The target is a YhaV family toxin from a type II toxin-antitoxin system of a Microbacteriaceae bacterium, and the sequence used may cover only one domain of it.

Target sequence: MSSKDWFLLGHYEFLTQLEKYREANREVKQKIGADSIHTKQAQRLKALTLAVWTKIPSNPSNSEFRLGNALGKEHTHWFRDKFLQQYRVFFRYSTKSEIIAYGWVNDEESLRDYGSKTDAYLVFRKMLESGRVPNDWDELIAESKRLS

The starting binder was a nanobody of 126 residues: QVQLQESGGGLVQAGGSLRLSCAASERTFSKMIVGWFRQGPGKEREFAAAIPSFPPLTYYADSVKGRFTISRDNDKNTVYLQMNSLKPDDTAVYYCAAVKETFIAGIFQPESYEYWGQGTQVTVSS

Structure prediction before any mutation:
């Protein structure tokens, strides 16, 4: 079991989605108070938080994160964790630099749905193809900020 | 409000060494990204080195890599720039700058830094 500490970075596109998750949670908490912990919004934020700050950093090379050619053969350095059936957070890591960089996480507009034009894997692949999320490591890191 | 004070500049012969210091009294400085920029005669201000608040991540301009070393002493609330093998082209006013957070690309850009020192002159003679 590795005890390596990782520097966690989030690309701008990931940070945008994280804020959407957080804002949705704040809205339900404001509306219904403590009972909001049972809502979809609270549960997905909790699951995303666990994946990003605990599960992935504990072992980013775990085979469960591998994608094979799901994003196309030119994008095989990307990994993802699955949570709550249809949500995916996509990341890369570098053992040399000790960095994990999160590229994007889907939301209700792009849930996992095989064959769908709005499927999370298809959406993220198009982001990589367009350069909206850089596939090049140095470009990805340059557009990223350290997660707090 | 963070106030930065540089020191350690001066005149040195080529091949020599100097150590610059950037000190602040505010304890938040220990958690900030700190960079050194320099401005030579008739030139634009350019990036030299930076140290985020978390070692071992340090950044250097290609022109100084291998010769300059940036370090931090949180007990003294001070960042150092050790400059070895100095060349006449290193002659410049050196500025310390700090910011709480920025994107990685911003570390290299003067515009990303919120607080600036007054500068210290380094002159390298042939």
């Amino acid at each position: 079991m590795s005890s390596k500490d990782w520097f966690l970075l989030g690309h701008y596109e990931f940070l945008t989605q994280l804020e959407k998750y957080r804002e949705a949670n704040r809205e339900v908490k404001q509306k219904i108070g403590a009972d909001s912990i049972h809502t979809k919004q609270a549960q997905r934020l909790k699951a995303l938080t666990l994946a990003v700050w605990t599960k992935i950093p504990s072992n980013p090379s775990n085979s469960e994160f591998r994608l094979g050619n799901a994003l196309g053969k030119e994008h095989t350095h990307w990994f993802r964790d699955k949570f709550l059936q249809q949500y995916r957070v996509f990341f890369r890591y570098s053992t040399k630099s000790e960095i994990i960089a999160y590229g994007w996480v889907n939301d209700e507009e792009s849930l996992r749905d095989y064959g769908s034009k709005t499927d999370a894997y298809l959406v993220f692949r198009k982001m990589l193809e367009s350069g909206r999320v850089p596939n090049d490591w140095d470009e990805l890191i340059a557009e990223s900020k350290r997660l707090s | 409000q963070v106030q930065l004070q540089e020191s350690g500049g001066g005149l040195v012969q080529a091949g020599g060494s100097l150590r610059l210091s950037c000190a602040a009294s505010e304890r938040t400085f220990s958690k900030m990204i700190v960079g050194w920029f320099r401005q030579g005669p008739g030139k634009e201000r350019e990036f030299a080195a930076a140290i985020p608040s978390f070692p071992p991540l340090t950044y250097y301009a290609d022109s100084v890599k291998g010769r300059f070393t940036i370090s931090r002493d949180n007990d003294k609330n001070t960042v150092y720039l050790q400059m070895n093998s100095l060349k006449p082209d290193d002659t410049a006013v050196y500025y310390c700058a700090a910011v709480k957070e920025t994107f990685i690309a911003g570390i290299f850009q003067p515009e990303s830094y919120e607080y600036w020192g007054q500068g210290t002159q380094v002159t390298v003679s042939s």

The site combined strand residues Phe7 and Ser144 to Arg146 with helical residues Tyr12, Leu15 and Ile141 to Glu143. Numbering is sequential along each chain and follows no antibody scheme.

From the binder's CDR2, Phe54 lay against target Phe7 and Arg146, and Pro56 against Phe7. In CDR3, Phe103 nestled among target Tyr12, Leu15 and Glu143 to Lys145, while Glu101 formed a salt bridge with Lys145. Binder Ile104 rested on Ile141 and Ala142, and the backbones of Ile104 and Ala105 hydrogen-bonded to those of target Ser144 and Ala142, respectively.

All structures and binding effects described here were computed, not measured in a laboratory.

## Variant 1: Positions 56, 103 and 104

With P56L, F103L and I104P, predicted affinity decreased, and the starting sequence remained the working design. The variant had no reliable placement on the target. Proline lacks a backbone NH and restricts the chain, so it may have disturbed the pairing of binder residue 104 with target Ser144, although the other edits could also have been responsible.

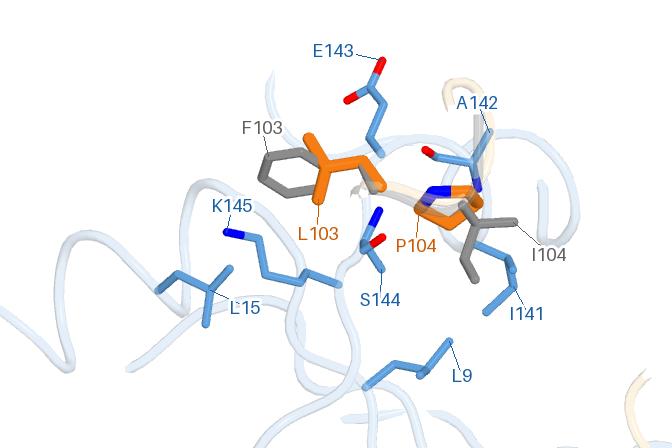
F103L and I104P near target Leu15 and Ile141 to Lys145, with the variant overlaid on the earlier pose, old side chains gray, new ones orange and target residues blue. These views use one predicted model apiece and draw its polar contacts as dashes; the description keeps to bonds found in a majority of the models.

## Variant 2: Positions 54, 57, 103 and 104

The combination F54Y, L57V, F103V and I104L was predicted to bind more weakly and was dropped. Its binding position was uncertain. Valine is probably too short to span target Tyr12, Leu15 and Lys145 as binder Phe103 did, but this edit was not tested alone.

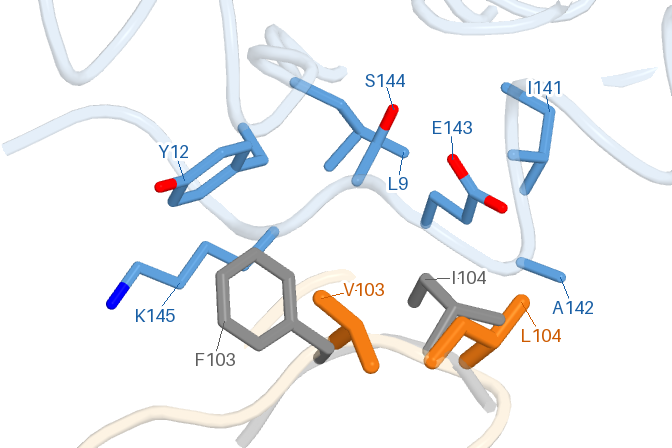
F103V and I104L beside target Tyr12 and Ile141 to Lys145.

## Variant 3: Positions 54, 57 and 103

F54W, L57N and F103L together had a negative predicted effect and were not kept. Again no dependable pose emerged. The edits enlarged the ring facing target Phe7, made a nearby binder residue polar and removed the ring facing target Tyr12, and any of these could have spoiled the fit.

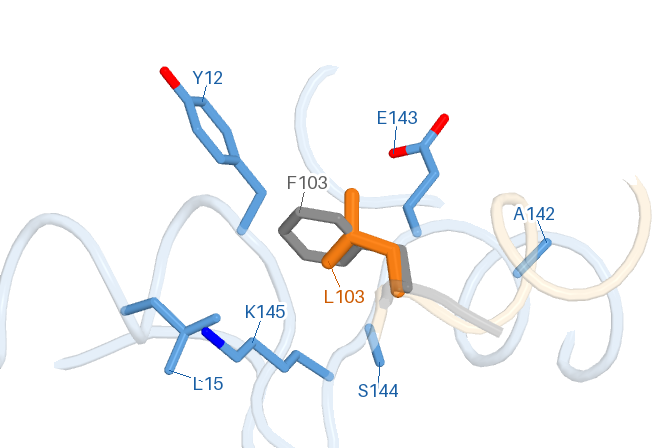
F103L with target Tyr12, Leu15 and Ala142 to Lys145.

## Variant 4: Leucine and tryptophans

F54L, L57W and F103W were predicted to be harmful as a set and were discarded. The arrangement of the complex was unresolved. All three side chains stayed hydrophobic, which suggests that shape mattered as well as nonpolar character.

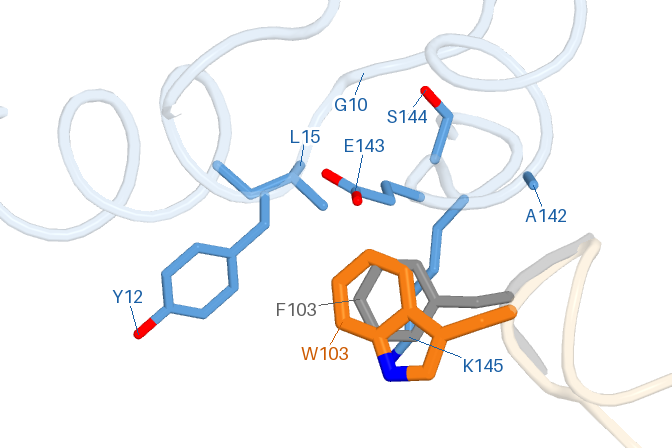
F103W with target Gly10, Tyr12, Leu15 and Ala142 to Lys145.

## Variant 5: Arginine at 57

L57R alone lowered predicted affinity, so leucine stayed. Binder Leu57 had only grazed target Phe7, yet the arginine variant could not be placed with confidence. A long, charged side chain may be poorly suited to the edge of this nonpolar patch.

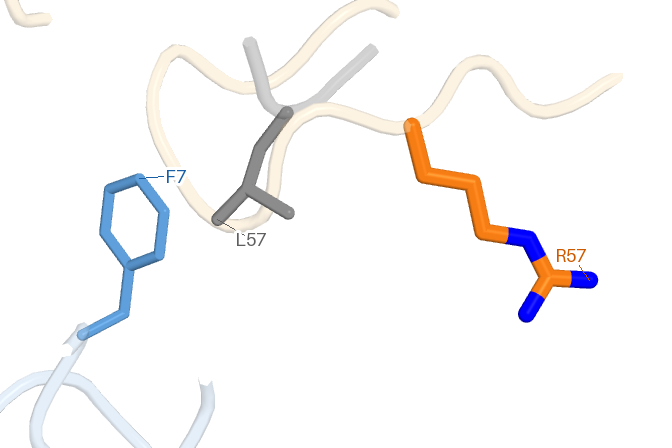
L57R near target Phe7.

## Variant 6: Lysine at 105

The A105K variant was predicted to bind more tightly and became the working design. Like alanine, binder Lys105 lay against target Ala142 and hydrogen-bonded to it through the backbone. These unchanged contacts did not explain the gain. Attraction to nearby target Glu143 was possible, but no salt bridge appeared.

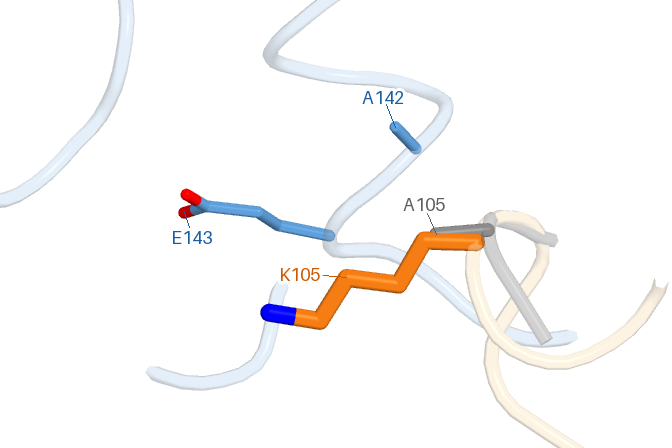
A105K beside target Ala142 and Glu143.

## Variant 7: Positions 55, 103 and 105

P55I, F103L and K105F caused a large decrease in predicted affinity and were rejected. No trustworthy pose remained. Binder Pro55 had rested on target Phe7, Phe103 on Tyr12 and its neighbours, and Lys105 on Ala142, so the edits disturbed both contacting loops at once.

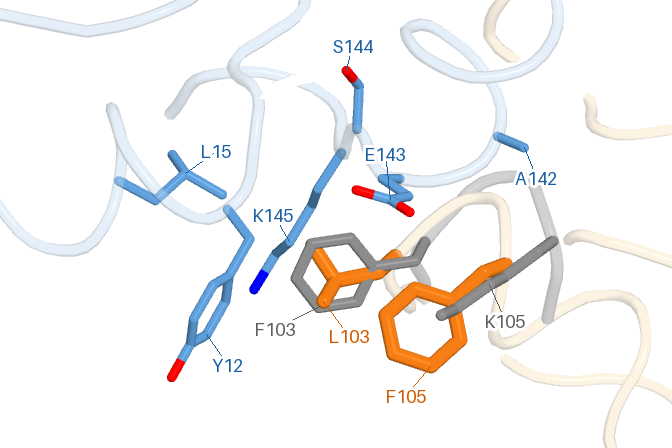
F103L and K105F with target Tyr12, Leu15 and Ala142 to Lys145.

## Variant 8: Edits in all three loops

For M32Y, F54G, T102V and G106E, the predicted effect was positive, and all four entered the working design. Binder Phe54 had been lying against target Phe7, Leu9 and Arg146, whereas glycine only brushed Phe7. Binder Tyr32 made slight contact with Arg146, Val102 stayed as peripheral as threonine, and Glu106 had no lasting contact.

Elsewhere in the binder, Ser53 settled on target Phe7 as Pro55 left it, Leu57 reached Ile99, and Ser30 gained a backbone hydrogen bond to Arg146. Removing the ring may have let CDR2 reseat, although no edit could be credited individually.

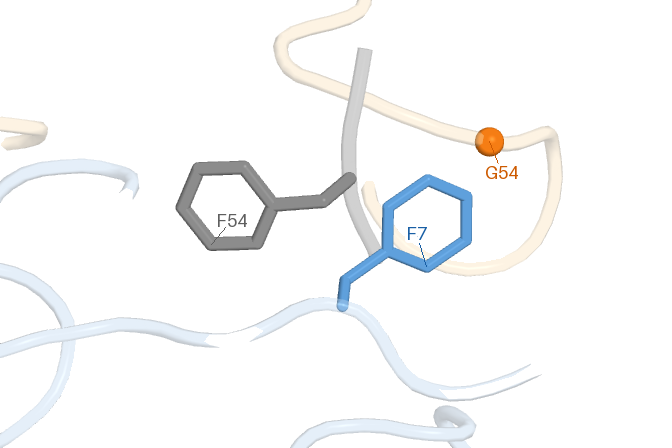
F54G near target Phe7, with the old binder overlaid on the new pose.

## Variant 9: Leucine at 107

I107L was predicted to be harmful and was not retained. Neither side chain touched the target consistently, but the binder lost the hydrogen bond from Ser30 to target Arg146 and the contact of Leu57 with Ile99. The shifted branch point may have altered how the loops supported one another.

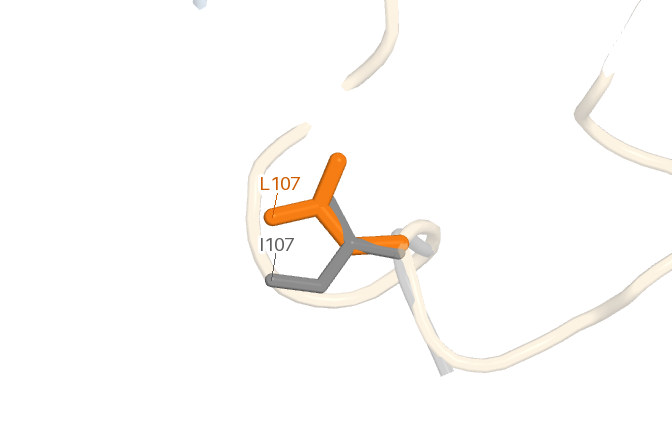
I107L, with no target residue near enough to be drawn.

## Variant 10: Glutamate at 52

Predicted affinity fell sharply with P52E, and proline was kept. Glutamate, like proline, merely grazed target Arg146 and formed no salt bridge. Binder Ser30, Ser53 and Pro56 lost their interactions with target Arg146, Phe7 and Ser97, respectively. The rigid proline had probably helped to shape CDR2.

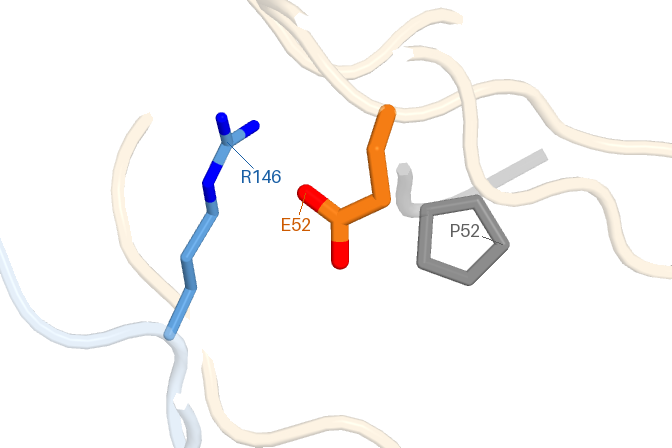
P52E near target Arg146.

## Variant 11: Glutamate at 30

S30E was predicted to be harmless but no better, and the working design kept serine. The hydrogen bond to target Arg146 persisted, as might be expected of a bond made through the binder's backbone.

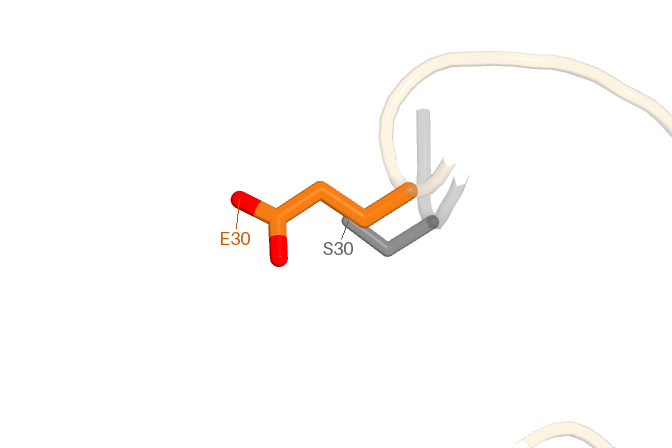
S30E, with no target residue within drawing range.

## Variant 12: Positions 33, 101 and 114

Predicted affinity increased with I33N, E101D and E114D, which were all carried forward. Binder Glu101 had already lost its initial salt bridge and only skimmed target Ser148, while the shorter aspartate lightly touched Lys145. Binder positions 33 and 114 made no steady contact before or after.

Binder Pro55 now lay on target Phe7 and Ile99, while the Ser30 hydrogen bond and the Ser53 contact disappeared. The gain may have come indirectly, through better seating of CDR2 on this hydrophobic pair.

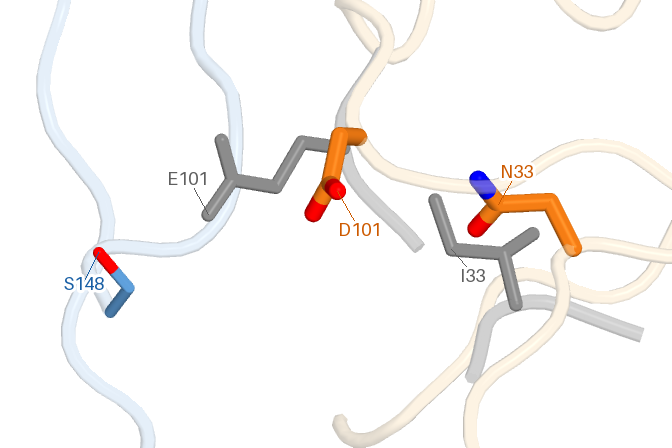
E101D and I33N, with target Ser148.

## Variant 13: Positions 54, 103 and 105

With G54F, F103P and K105S, the binder was predicted to bind much more weakly, and the edits were abandoned. Its placement became uncertain. Proline could hardly replace the binder's Phe103 ring against target Tyr12 and Leu15, but the bulk restored at 54 and the charge removed at 105 may also have counted.

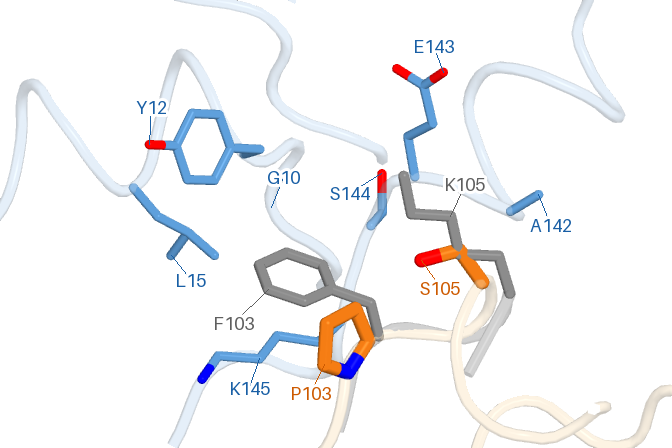
F103P and K105S near target Tyr12, Leu15 and Ala142 to Lys145, with the variant overlaid on the earlier pose.

## Variant 14: Aspartate at 102

The predicted effect of V102D was negative, so valine remained. Binder Val102 had brushed target Ser144 and Lys145. Aspartate brushed only Lys145 and made no salt bridge, so its charge may have carried a desolvation cost without compensation.

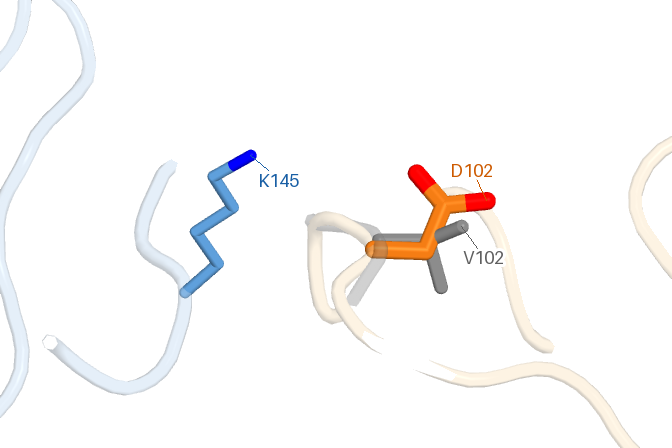
V102D beside target Lys145.

## Variant 15: Positions 54, 55 and 59

G54L, P55S and Y59W were together predicted to be very harmful and were left behind. Binder Leu54 pressed on target Phe7 and Arg146, which glycine had only grazed, but Ser55 lost proline's contact with Ile99 and scarcely reached Phe7. Binder Trp59, like tyrosine, only skimmed Ile141. Added contact at 54 apparently did not make up for the loss at 55.

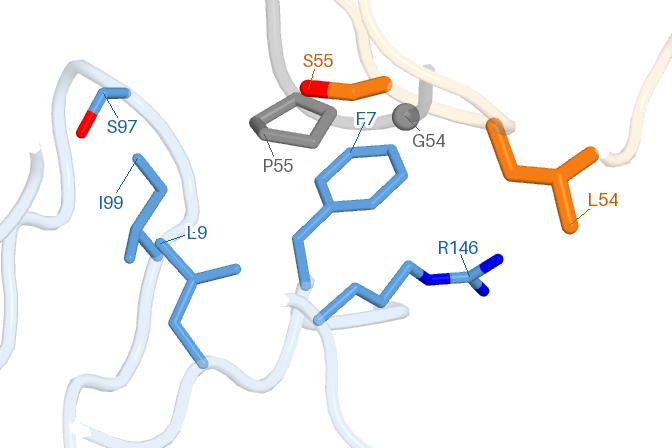
G54L and P55S with target Phe7, Leu9, Ser97, Ile99 and Arg146.

## Variant 16: Positions 55, 101 and 103

P55G, D101N and F103Y greatly reduced predicted affinity and were not adopted. Binder Tyr103 kept the same target neighbours as phenylalanine, and Asn101 still grazed Lys145. Gly55, however, gave up most of proline's hold on target Phe7 and all of it on Ile99. That was the clearest loss, though the added hydroxyl and removed charge could have contributed.

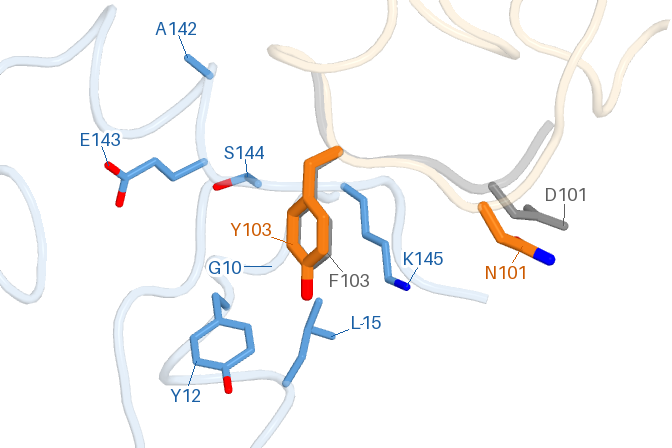
F103Y and D101N with target Tyr12, Leu15 and Ala142 to Lys145.

## Variant 17: Positions 52, 101, 105 and 108

The variant carrying P52L, D101E, K105R and F108L was predicted to bind more weakly, leaving the working design unchanged. Binder Arg105 retained its interactions with target Ala142 and added a salt bridge to Glu143. Glu101 drifted from target Lys145 toward Arg146 and Ser148, and Leu57 lost Ile99. Binder positions 52 and 108 made no steady contact either way, but changes in loop support may have outweighed the new ion pair.

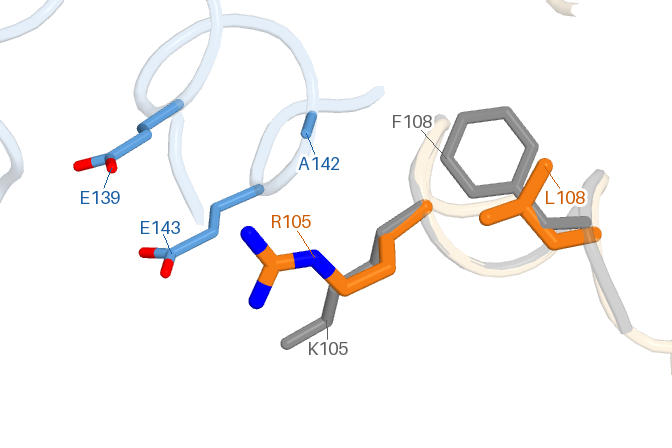
K105R and F108L with target Glu139, Ala142 and Glu143.

## Variant 18: Tryptophan at 54

G54W produced a large drop in predicted affinity, and glycine was retained. The binder's tryptophan lay against target Phe7 and Arg146, and Pro55 gained contact with Leu9. The extra contact did not explain the loss. Crowding, or a loop conformation accessible mainly to glycine, might have.

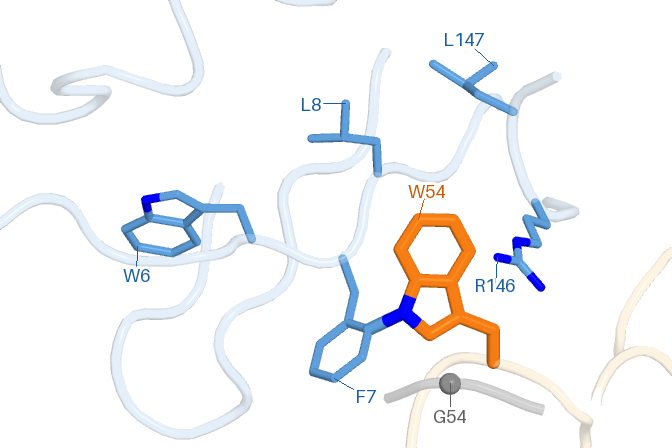
G54W with target Trp6, Phe7, Leu8, Arg146 and Leu147.

## What the predictions favor

The best design was variant 12, which carried M32Y, I33N, F54G, E101D, T102V, A105K, G106E and E114D. It was predicted to bind far more tightly than the start, with a confidently modelled interface.

Final sequence: QVQLQESGGGLVQAGGSLRLSCAASERTFSKYNVGWFRQGPGKEREFAAAIPSGPPLTYYADSVKGRFTISRDNDKNTVYLQMNSLKPDDTAVYYCAAVKDVFIKEIFQPESYDYWGQGTQVTVSS

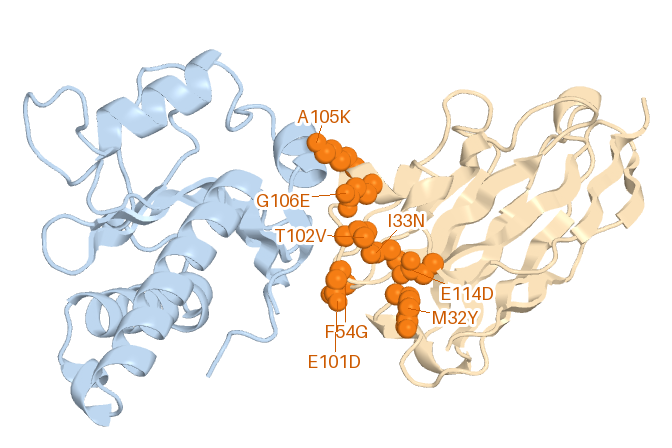
The final complex, with the target pale blue, the binder pale orange and side chains that differ from the start as orange spheres.

In the binder's CDR3, the predictions favor phenylalanine at 103 against target Tyr12, Leu15 and Glu143 to Lys145. Every replacement there accompanied weaker predicted binding, though none was tested alone. They also favor hydrophobic Ile104 on target Ile141 and Ala142, lysine over alanine at 105, and intact backbone hydrogen bonds from these positions to Ser144 and Ala142.

In CDR2, they favor compact, nonpolar side chains: Pro55 on target Phe7 and Ile99, Pro56 on Phe7 and Ser97, and Leu57 on Ile99, preceded by glycine at 54. They disfavor bulk at 54 in this loop, arginine at 57, acidic residues at 52 or 102, and even leucine in place of the binder's Ile107. For this target, the predictions favor preserving the fit of both loops over adding contacts or charges.